The starting design was a nanobody (VHH) modelled against a DUF4242 domain-containing protein from a Myxococcales bacterium. Residues are numbered sequentially along each chain, not by an antibody scheme.

Target sequence: MVVFEVYLTPGANPEELFTRETLEETRAKVMTLEEAERSGLSGFKPTEHPGELRLVMCDDREARFVHMRLEGSGIVSSFRGHEVDAELR

Starting design: QVQLVETGGGLVQAGGSLRLSCVASGGTSNIYSMGWFRQAPGKERDFVAGIFIRTGSTYYQDSVKGRFTISRDNAKNTVYLQMNSLKPEDTAVYYCKAAHLDRSEGGLFILVWGRGTLVTVSS

Computed backbone of the complex, before any changes:
């Protein structure tokens, strides 16, 4: 499993991060920090960046696809995740 | 910090061509990828084309494949979008986007947008 730390632009609607189709195809789960902690995930440091934090969890096989969606999102200001270009070349 | 400036927009007849340019300046040594998005009036900003800076690999939205070509000039920190066979539905403000990779932050991707350049395709 891979977890992305995603920082949304101010005023963004988190439901716009992924389409329903994308969530169904990837089985990706979008969580607040509180939801992730209740699920037993830990080690996040959300206070270093402005904007709302969401955690995006997916299978390793979906990580490249999720990375590309995050990179192309108009409501994402920054994120931590896979380096798909370095991995492919 | 990275700054992006788009140029090359304008008015063109259907079937015509335009070439957009995006010049990146400021801390450009860690740019991971660059790309183009567009926003038509009353619509959301949509992906058009992207390029990975290190490898030069390109990727496109299906509706523009075969008509649009993204390319780069590393010496000038410039990315181009060559738009051929333009259609009225290509009318939009075109935005340049860069993903800056800060490895000192454990691989933090920072997204930066340009101000946009208007492309109008008349029938």
């Amino acid at each position: 499993m891979v977890v992305f730390e995603v920082y949304l632009t101010p005023g963004a609607n988190p439901e716009e991060l992924f389409t329903r189709e994308t969530l169904e195809e990837t089985r990706a789960k979008v969580m607040t920090l509180e939801e992730a902690e209740r699920s037993g995930l830990s080690g996040f440091k959300p206070t270093e960046h402005p904007g709302e934090l969401r955690l995006v969890m997916c299978d390793d096989r979906e990580a490249r696809f999720v990375h590309m969606r995050l990179e192309g999102s108009g409501i994402v200001s920054s994120f931590r995740g896979h380096e798909v270009d370095a991995e492919l070349r | 910090q990275v700054q992006l400036v788009e140029t090359g927009g304008g008015l063109v007849q259907a079937g015509g061509s335009l070439r957009l340019s995006c010049v990146a300046s400021g801390g450009t040594s860690n740019i991971y990828s660059m790309g183009w998005f567009r926003q038509a009036p009353g619509k959301e900003r949509d992906f058009v084309a992207g390029i990975f800076i290190r490898t030069g690999s390109t990727y496109y939205q299906d509706s523009v494949k075969g008509r649009f070509t993204i390319s780069r000039d590393n010496a000038k920190n410039t990315v181009y979008l060559q738009m051929n066979s333009l259609k009225p539905e290509d009318t939009a403000v075109y935005y340049c986007k860069a993903a800056h990779l800060d490895r000192s932050e454990g691989g933090l991707f920072i997204l930066v947008w340009g101000r946009g350049t208007l492309v109008t395709v008349s029938s």

The nanobody laid CDR3 along a target strand, with backbone hydrogen bonds from its Phe109 to target Phe79 and from its Leu111 to target Ser77. On a neighboring target helix, Glu71 was surrounded by binder Tyr32, Ser33, Lys97 and Ala99, while Met68 rested against binder Phe52 and Tyr59. All structures and binding effects here are computational predictions that only experiments could confirm.

The first candidate, p.Gly106Gln, was computed to be unfavorable. This CDR3 glycine had no lasting contact with the target, and with glutamine the complex could not be placed reliably. The contacts did not explain the result, and the starting design remained the running best.

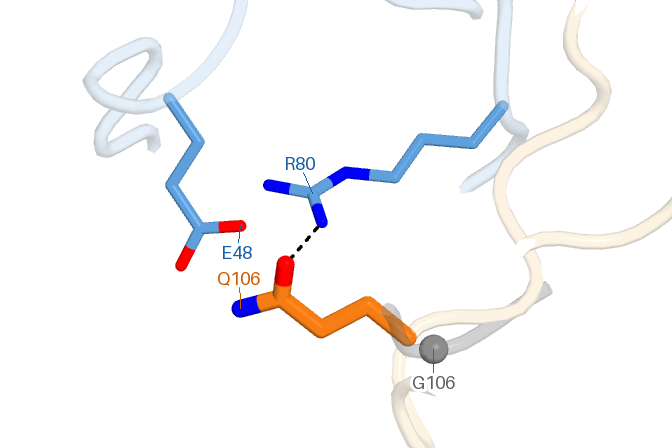
Binder change p.Gly106Gln near target Glu48 and Arg80, with the old side chain in gray, the new one in orange and target residues in blue. Dashes in these pictures mark polar contacts in a single prediction; some don't hold up in repeat predictions, and the text doesn't count them.

For p.Tyr32Arg + p.Gly107Arg + p.Leu111Arg, the computed effect was strongly unfavorable. In CDR1, Tyr32 had leaned on target Glu71 and Val84. In CDR3, Gly107 had skimmed target Phe79 to Gly81, and Leu111 had touched Glu71, Val76 and Ser77. No dependable binding arrangement emerged with the arginines. Long, charged side chains may have suited these close-fitting sites poorly, but no single change could be blamed.

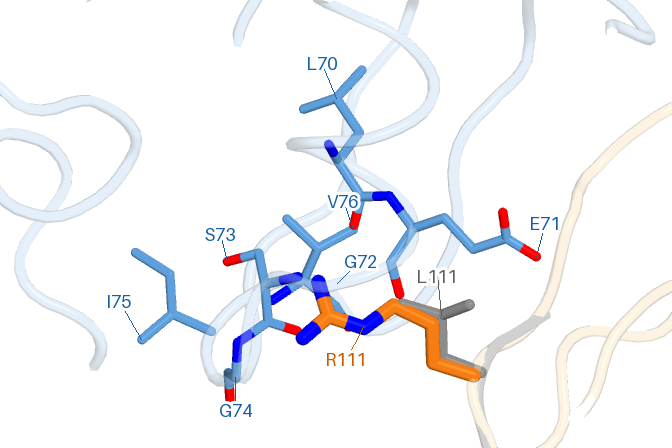
Change p.Leu111Arg, with the variant laid onto the earlier design's pose, beside target Leu70 through Val76.

The change p.Leu108Trp was computed to be unfavorable. This CDR3 leucine had lain against target His49, Ser78, Phe79 and Arg80. The tryptophan version had no trustworthy placement, so the idea that its larger ring fitted badly was only an inference.

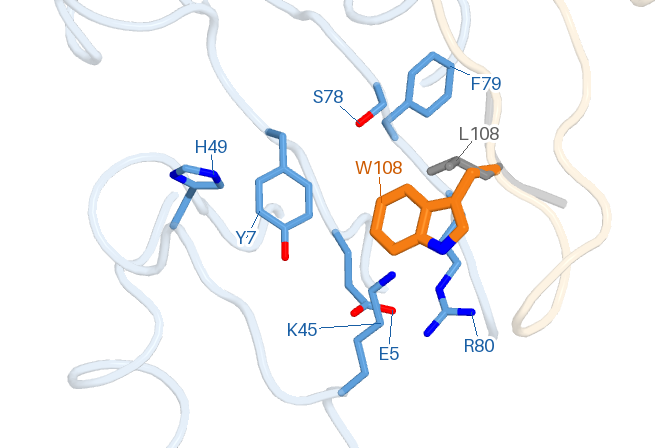
Change p.Leu108Trp among target Glu5, Tyr7, Lys45, His49 and Ser78 to Arg80.

At the same position, p.Leu108Asp came out as strongly unfavorable in the computation. The leucine's contacts gave way to an uncertain binding arrangement. Although target Arg80 offered a positive charge nearby, a short carboxylate is costly to remove from water, which may have outweighed any attraction.

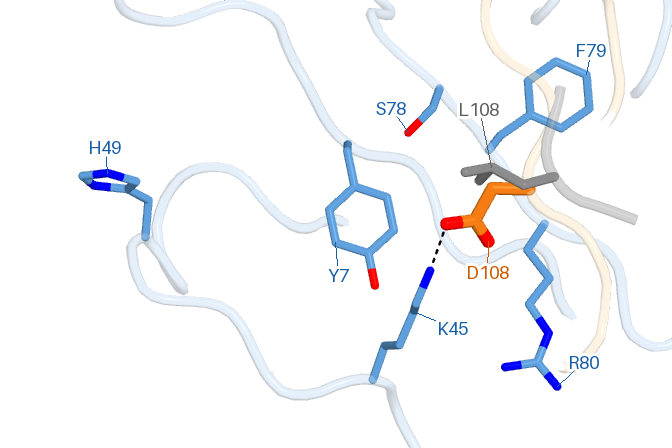
Change p.Leu108Asp near target Tyr7, Lys45, His49 and Ser78 to Arg80.

Next, p.Ala99Ser was computed to be favorable. In CDR3, Ala99 had simply rested against target Glu71, whereas serine hydrogen-bonded to it, joining binder Ser33 and Lys97. A partly enclosed carboxylate needs hydrogen-bond donors, and the hydroxyl plausibly supplied one with little extra bulk. This candidate became the running best.

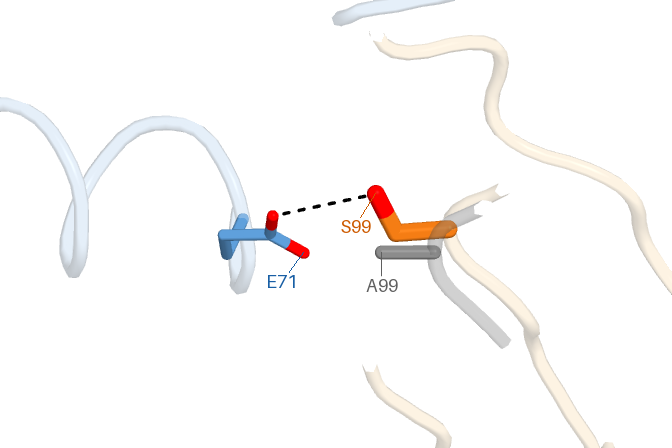
Change p.Ala99Ser beside target Glu71.

On this new background, p.Leu108Trp was computed to be unfavorable. The tryptophan kept the leucine's contacts with target Ser78 to Arg80 and exchanged His49 for Glu5 and Tyr7. Elsewhere, binder Tyr32 lost its hydrogen bond to the target Val84 backbone, and binder Arg103 and Phe109 lost their salt bridge and packing, respectively, with target Glu83. The large ring seemed to find room at the expense of the surrounding interface.

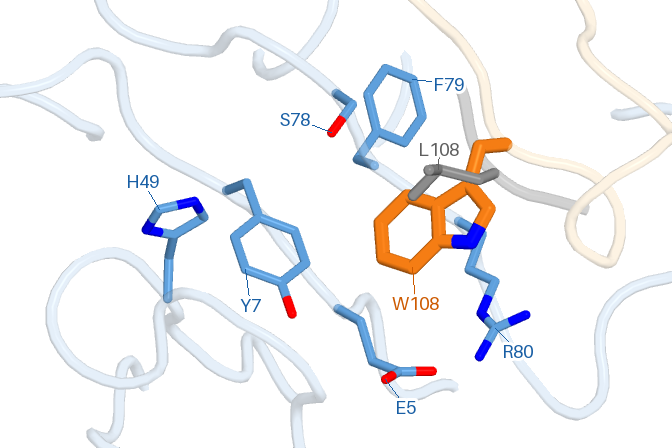
Change p.Leu108Trp on the Ser99 background, with target Glu5, Tyr7, His49 and Ser78 to Arg80.

An unfavorable effect was computed for p.Thr55Leu. This CDR2 threonine had only grazed target Asp85, and leucine found no steady partner. A nonpolar side chain may have been left exposed beside an acidic loop, though so faint a contact explained little.

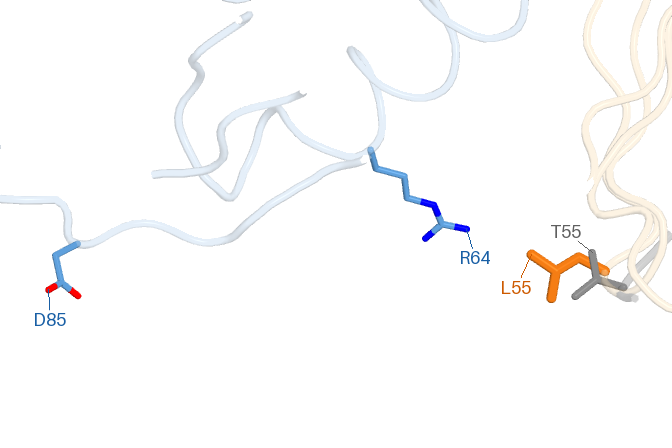
Change p.Thr55Leu near target Arg64 and Asp85.

The candidate p.Leu111Met was computed to be strongly favorable. In the running best, Leu111 had packed against target Val76. Methionine kept that contact and the backbone hydrogen bond to Ser77, and also lay against Ser77 and Phe79. Binder framework residue Phe47 additionally met target Gly72. The flexible, unbranched side chain probably followed this largely nonpolar surface better than leucine could. Met111 joined Ser99 in the running best.

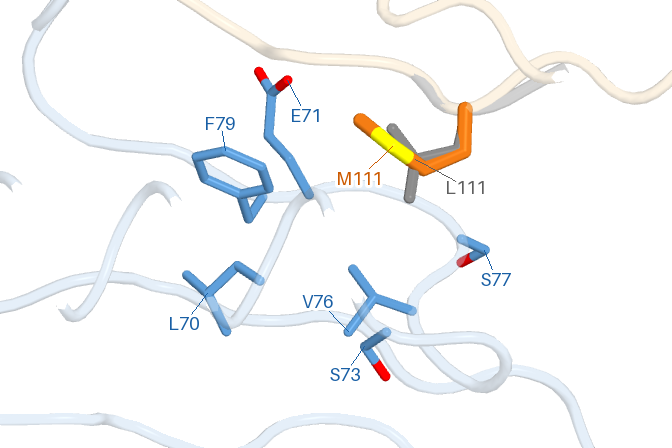
Change p.Leu111Met among target Leu70, Glu71, Ser73, Val76, Ser77 and Phe79.

Together, p.Ser99Gly + p.Phe109Trp were computed to be strongly unfavorable. Ser99 had hydrogen-bonded to target Glu71, and Phe109 had nestled among target His67, Phe79, His82 and Glu83. The altered nanobody could not be positioned with confidence. Losing the hydroxyl, crowding the phenylalanine's site, or both might have been responsible.

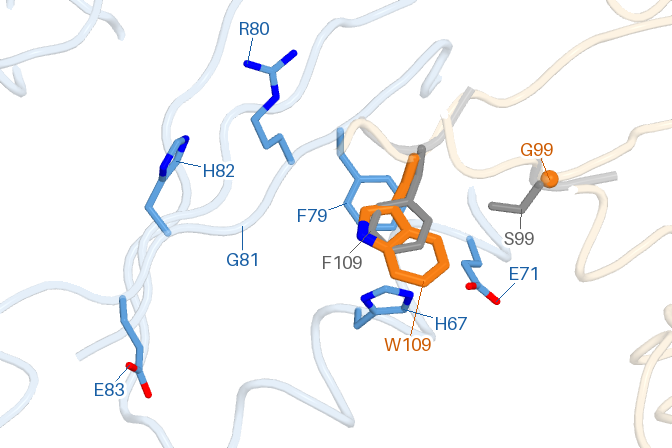
Changes p.Ser99Gly + p.Phe109Trp with target His67, Glu71 and Phe79 to Glu83.

The computed effect of p.Ser57Trp was essentially neutral. Neither serine nor tryptophan at this CDR2 position held a steady target contact, so the extra bulk apparently went unused. The change was not kept.

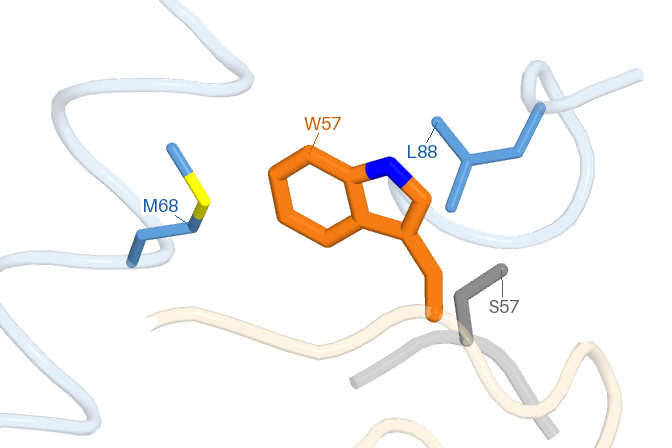
Change p.Ser57Trp with target Met68 and Leu88.

The pair p.Glu105Arg + p.Gly106Gln was computed to make little difference. CDR3 position 105 hydrogen-bonded to target Arg80 through its backbone with either side chain, which may explain why a charge reversal was tolerated. Gln106 brushed target Arg80, as glycine had, and also His82, while binder Tyr32 gained contact with target Glu71. Glutamine at 106 was therefore not a liability in every setting, but neither change was carried forward.

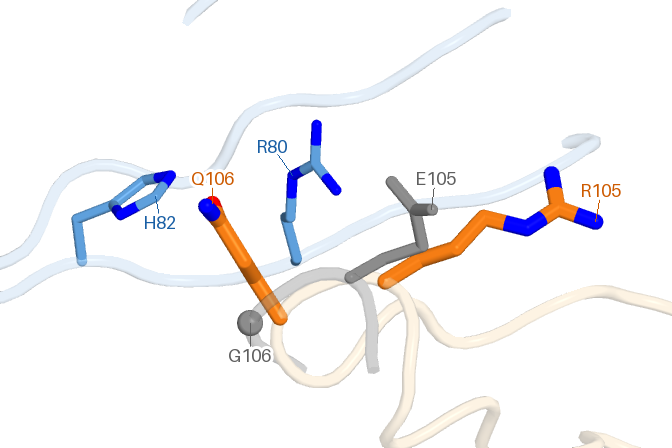
Changes p.Glu105Arg + p.Gly106Gln near target Arg80 and His82.

With p.Gly107Leu + p.Leu108Phe, the computed effect was favorable. Gly107 had only skimmed the target, but Leu107 formed a backbone hydrogen bond with Gly81 and settled against His82. Phe108 retained the contacts with target Ser78 to Arg80 and added Tyr7. Binder Tyr32 also gained packing against target Glu71, Glu87 and Leu88. Extending the backbone pairing along the target was a plausible benefit, although the changes were not separated here. Both entered the running best.

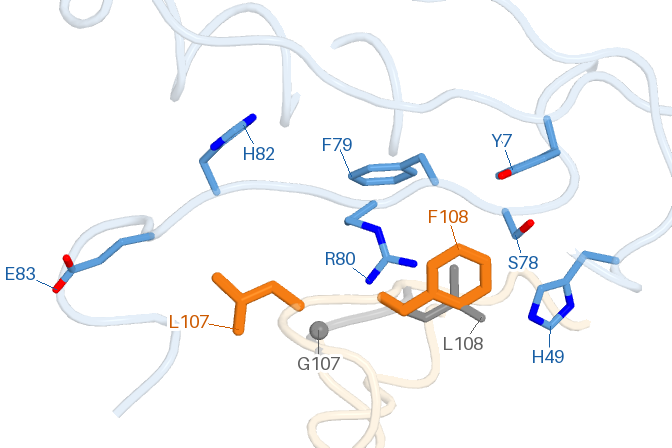
Changes p.Gly107Leu + p.Leu108Phe with target Tyr7, His49, Ser78 to Arg80, His82 and Glu83.

The change p.Phe108Thr was computed to be about neutral. Threonine gave up the ring's packing against target Tyr7 and Ser78 to Arg80, keeping only a light touch on Phe79 and Arg80. That packing thus seemed dispensable here, hinting that Leu107 had mattered more in the preceding pair. The running best kept Phe108.

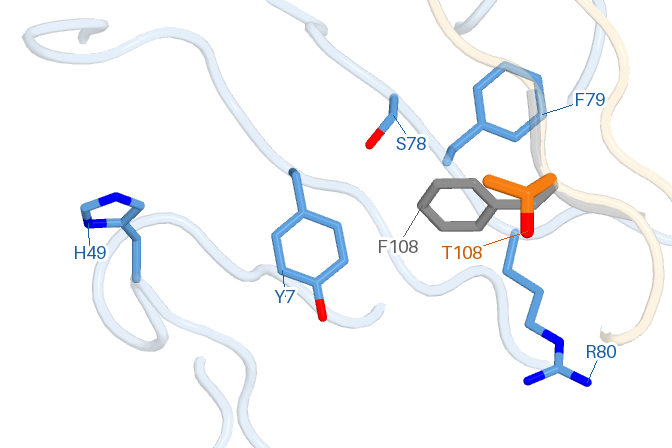
Change p.Phe108Thr near target Tyr7, His49 and Ser78 to Arg80.

The combination p.Ser57Asp + p.Tyr59Arg + p.Leu101Asn was computed to be strongly unfavorable. In CDR2, Arg59 preserved the tyrosine's contact with target Met68 and added a hydrogen bond to its backbone. However, Asp57 and the CDR3 residue Asn101 lost their predecessors' faint contacts with target Glu87 and Leu88, respectively. Binder Tyr32 also parted from both residues, and binder Phe52 from Glu87. Repulsion between Asp57 and Glu87, or reduced nonpolar cover for Leu88, could have loosened this region, but the causes could not be separated.

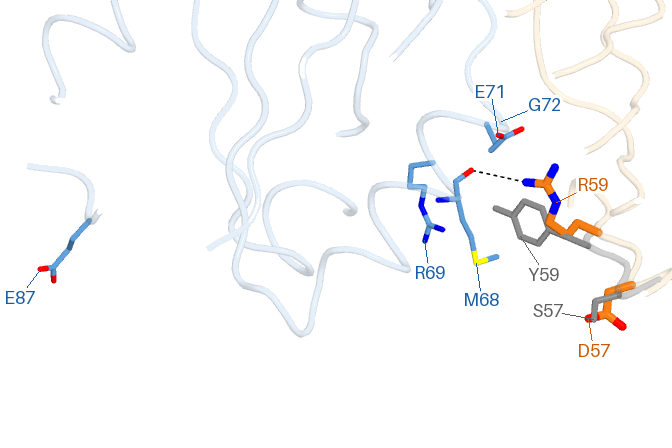
Changes p.Ser57Asp + p.Tyr59Arg with target Met68, Arg69, Glu71, Gly72 and Glu87.

A favorable effect was computed for p.Phe52Leu + p.Thr55His + p.Phe108Tyr. In CDR2, Leu52 stayed against target Met68, but both it and His55 gave up contact with Glu87. Tyr108 kept target Arg80 and reached Lys45, leaving Tyr7, Ser78 and Phe79. Elsewhere, binder Tyr32 gained a hydrogen bond to target Asp85, binder Arg103 bonded to the Glu87 backbone, and binder Arg54 moved from target Arg89 to Glu87. Binder Glu105 lost its backbone bond to target Arg80. The benefit may have come from this rearrangement around the target's acidic tail, with no single change identifiable as its source. All three were carried into the running best.

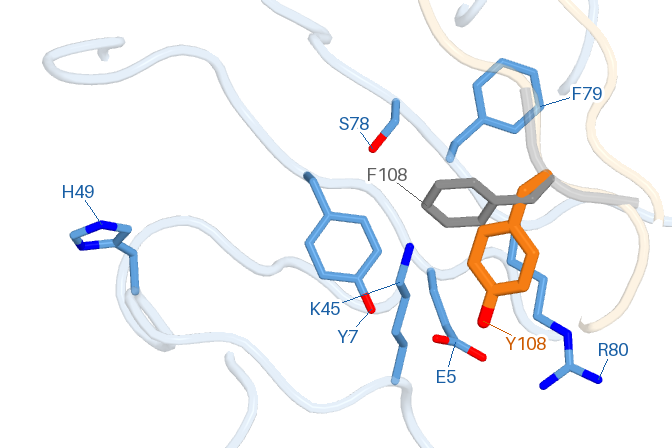
Change p.Phe108Tyr among target Glu5, Tyr7, Lys45, His49 and Ser78 to Arg80.

The candidate p.Leu52Met + p.Arg103Pro was computed to be strongly unfavorable. Met52 touched target Met68 as leucine had. In CDR3, Arg103 had hydrogen-bonded to the backbone of target Glu87 and Leu88 and lain against Leu88, whereas proline held no steady contact. Binder Tyr32 also lost target Asp85, Glu87 and Leu88. A salt bridge from binder Glu105 to target Arg80 and new contacts from binder Tyr108 to target Ser78 did not compensate. Proline, which donates no hydrogen bonds and constrains the loop, was the likelier cause, though it was not tested alone.

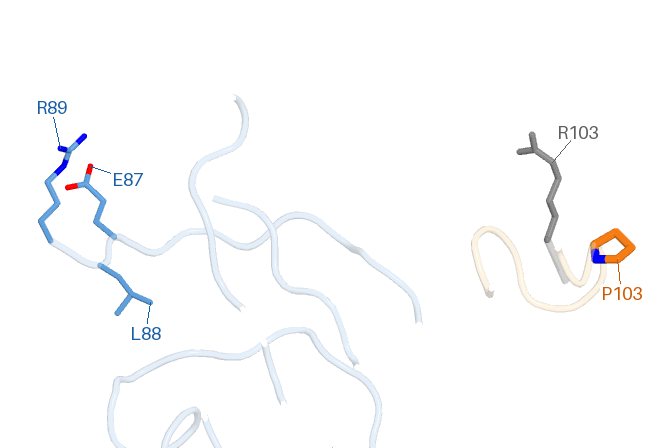
Change p.Arg103Pro beside target Glu87, Leu88 and Arg89.

The best design overall carried p.Phe52Leu + p.Thr55His + p.Ala99Ser + p.Gly107Leu + p.Leu108Tyr + p.Leu111Met. It was computed to be far more favorable than the start, and its interface was predicted with confidence.

Final design: QVQLVETGGGLVQAGGSLRLSCVASGGTSNIYSMGWFRQAPGKERDFVAGILIRHGSTYYQDSVKGRFTISRDNAKNTVYLQMNSLKPEDTAVYYCKASHLDRSEGLYFIMVWGRGTLVTVSS

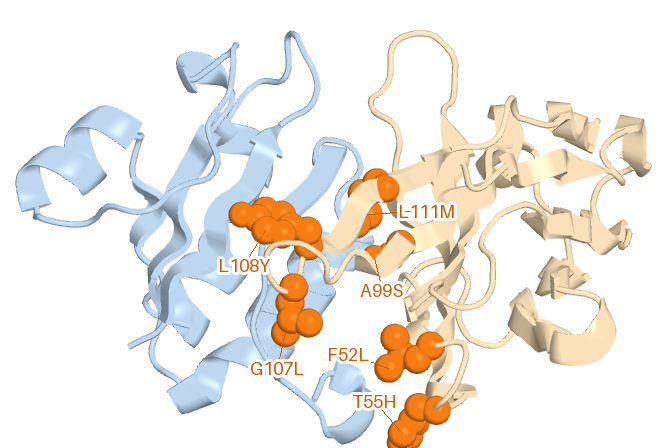
The whole final complex, with the target in pale blue, the binder in pale orange and side chains that differ from the start as orange spheres.

For this target, the predictions favored a CDR3 whose backbone paired with target Ser77, Phe79 and Gly81, carrying nonpolar side chains: leucine at 107, phenylalanine at 109 and, most clearly, flexible methionine at 111. They favored hydrogen-bond donors around target Glu71, supplied by binder Ser33, Lys97 and Ser99. The preferred design also covered target Met68 with binder Leu52 and Tyr59, and held the tail from target Asp85 to Leu88 with binder Tyr32, Arg54 and Arg103. Binder position 108 accepted several uncharged side chains, while added bulk at 57 brought nothing.

The predictions argued against tryptophan or aspartate at binder position 108, leucine at 55, and glutamine introduced alone at 106. With less certainty, because these changes came in groups, they also discouraged arginines at 32, 107 and 111, removing the Ser99 hydroxyl while enlarging Phe109, and changes such as proline at 103 that accompanied a loss of contact with the target's tail.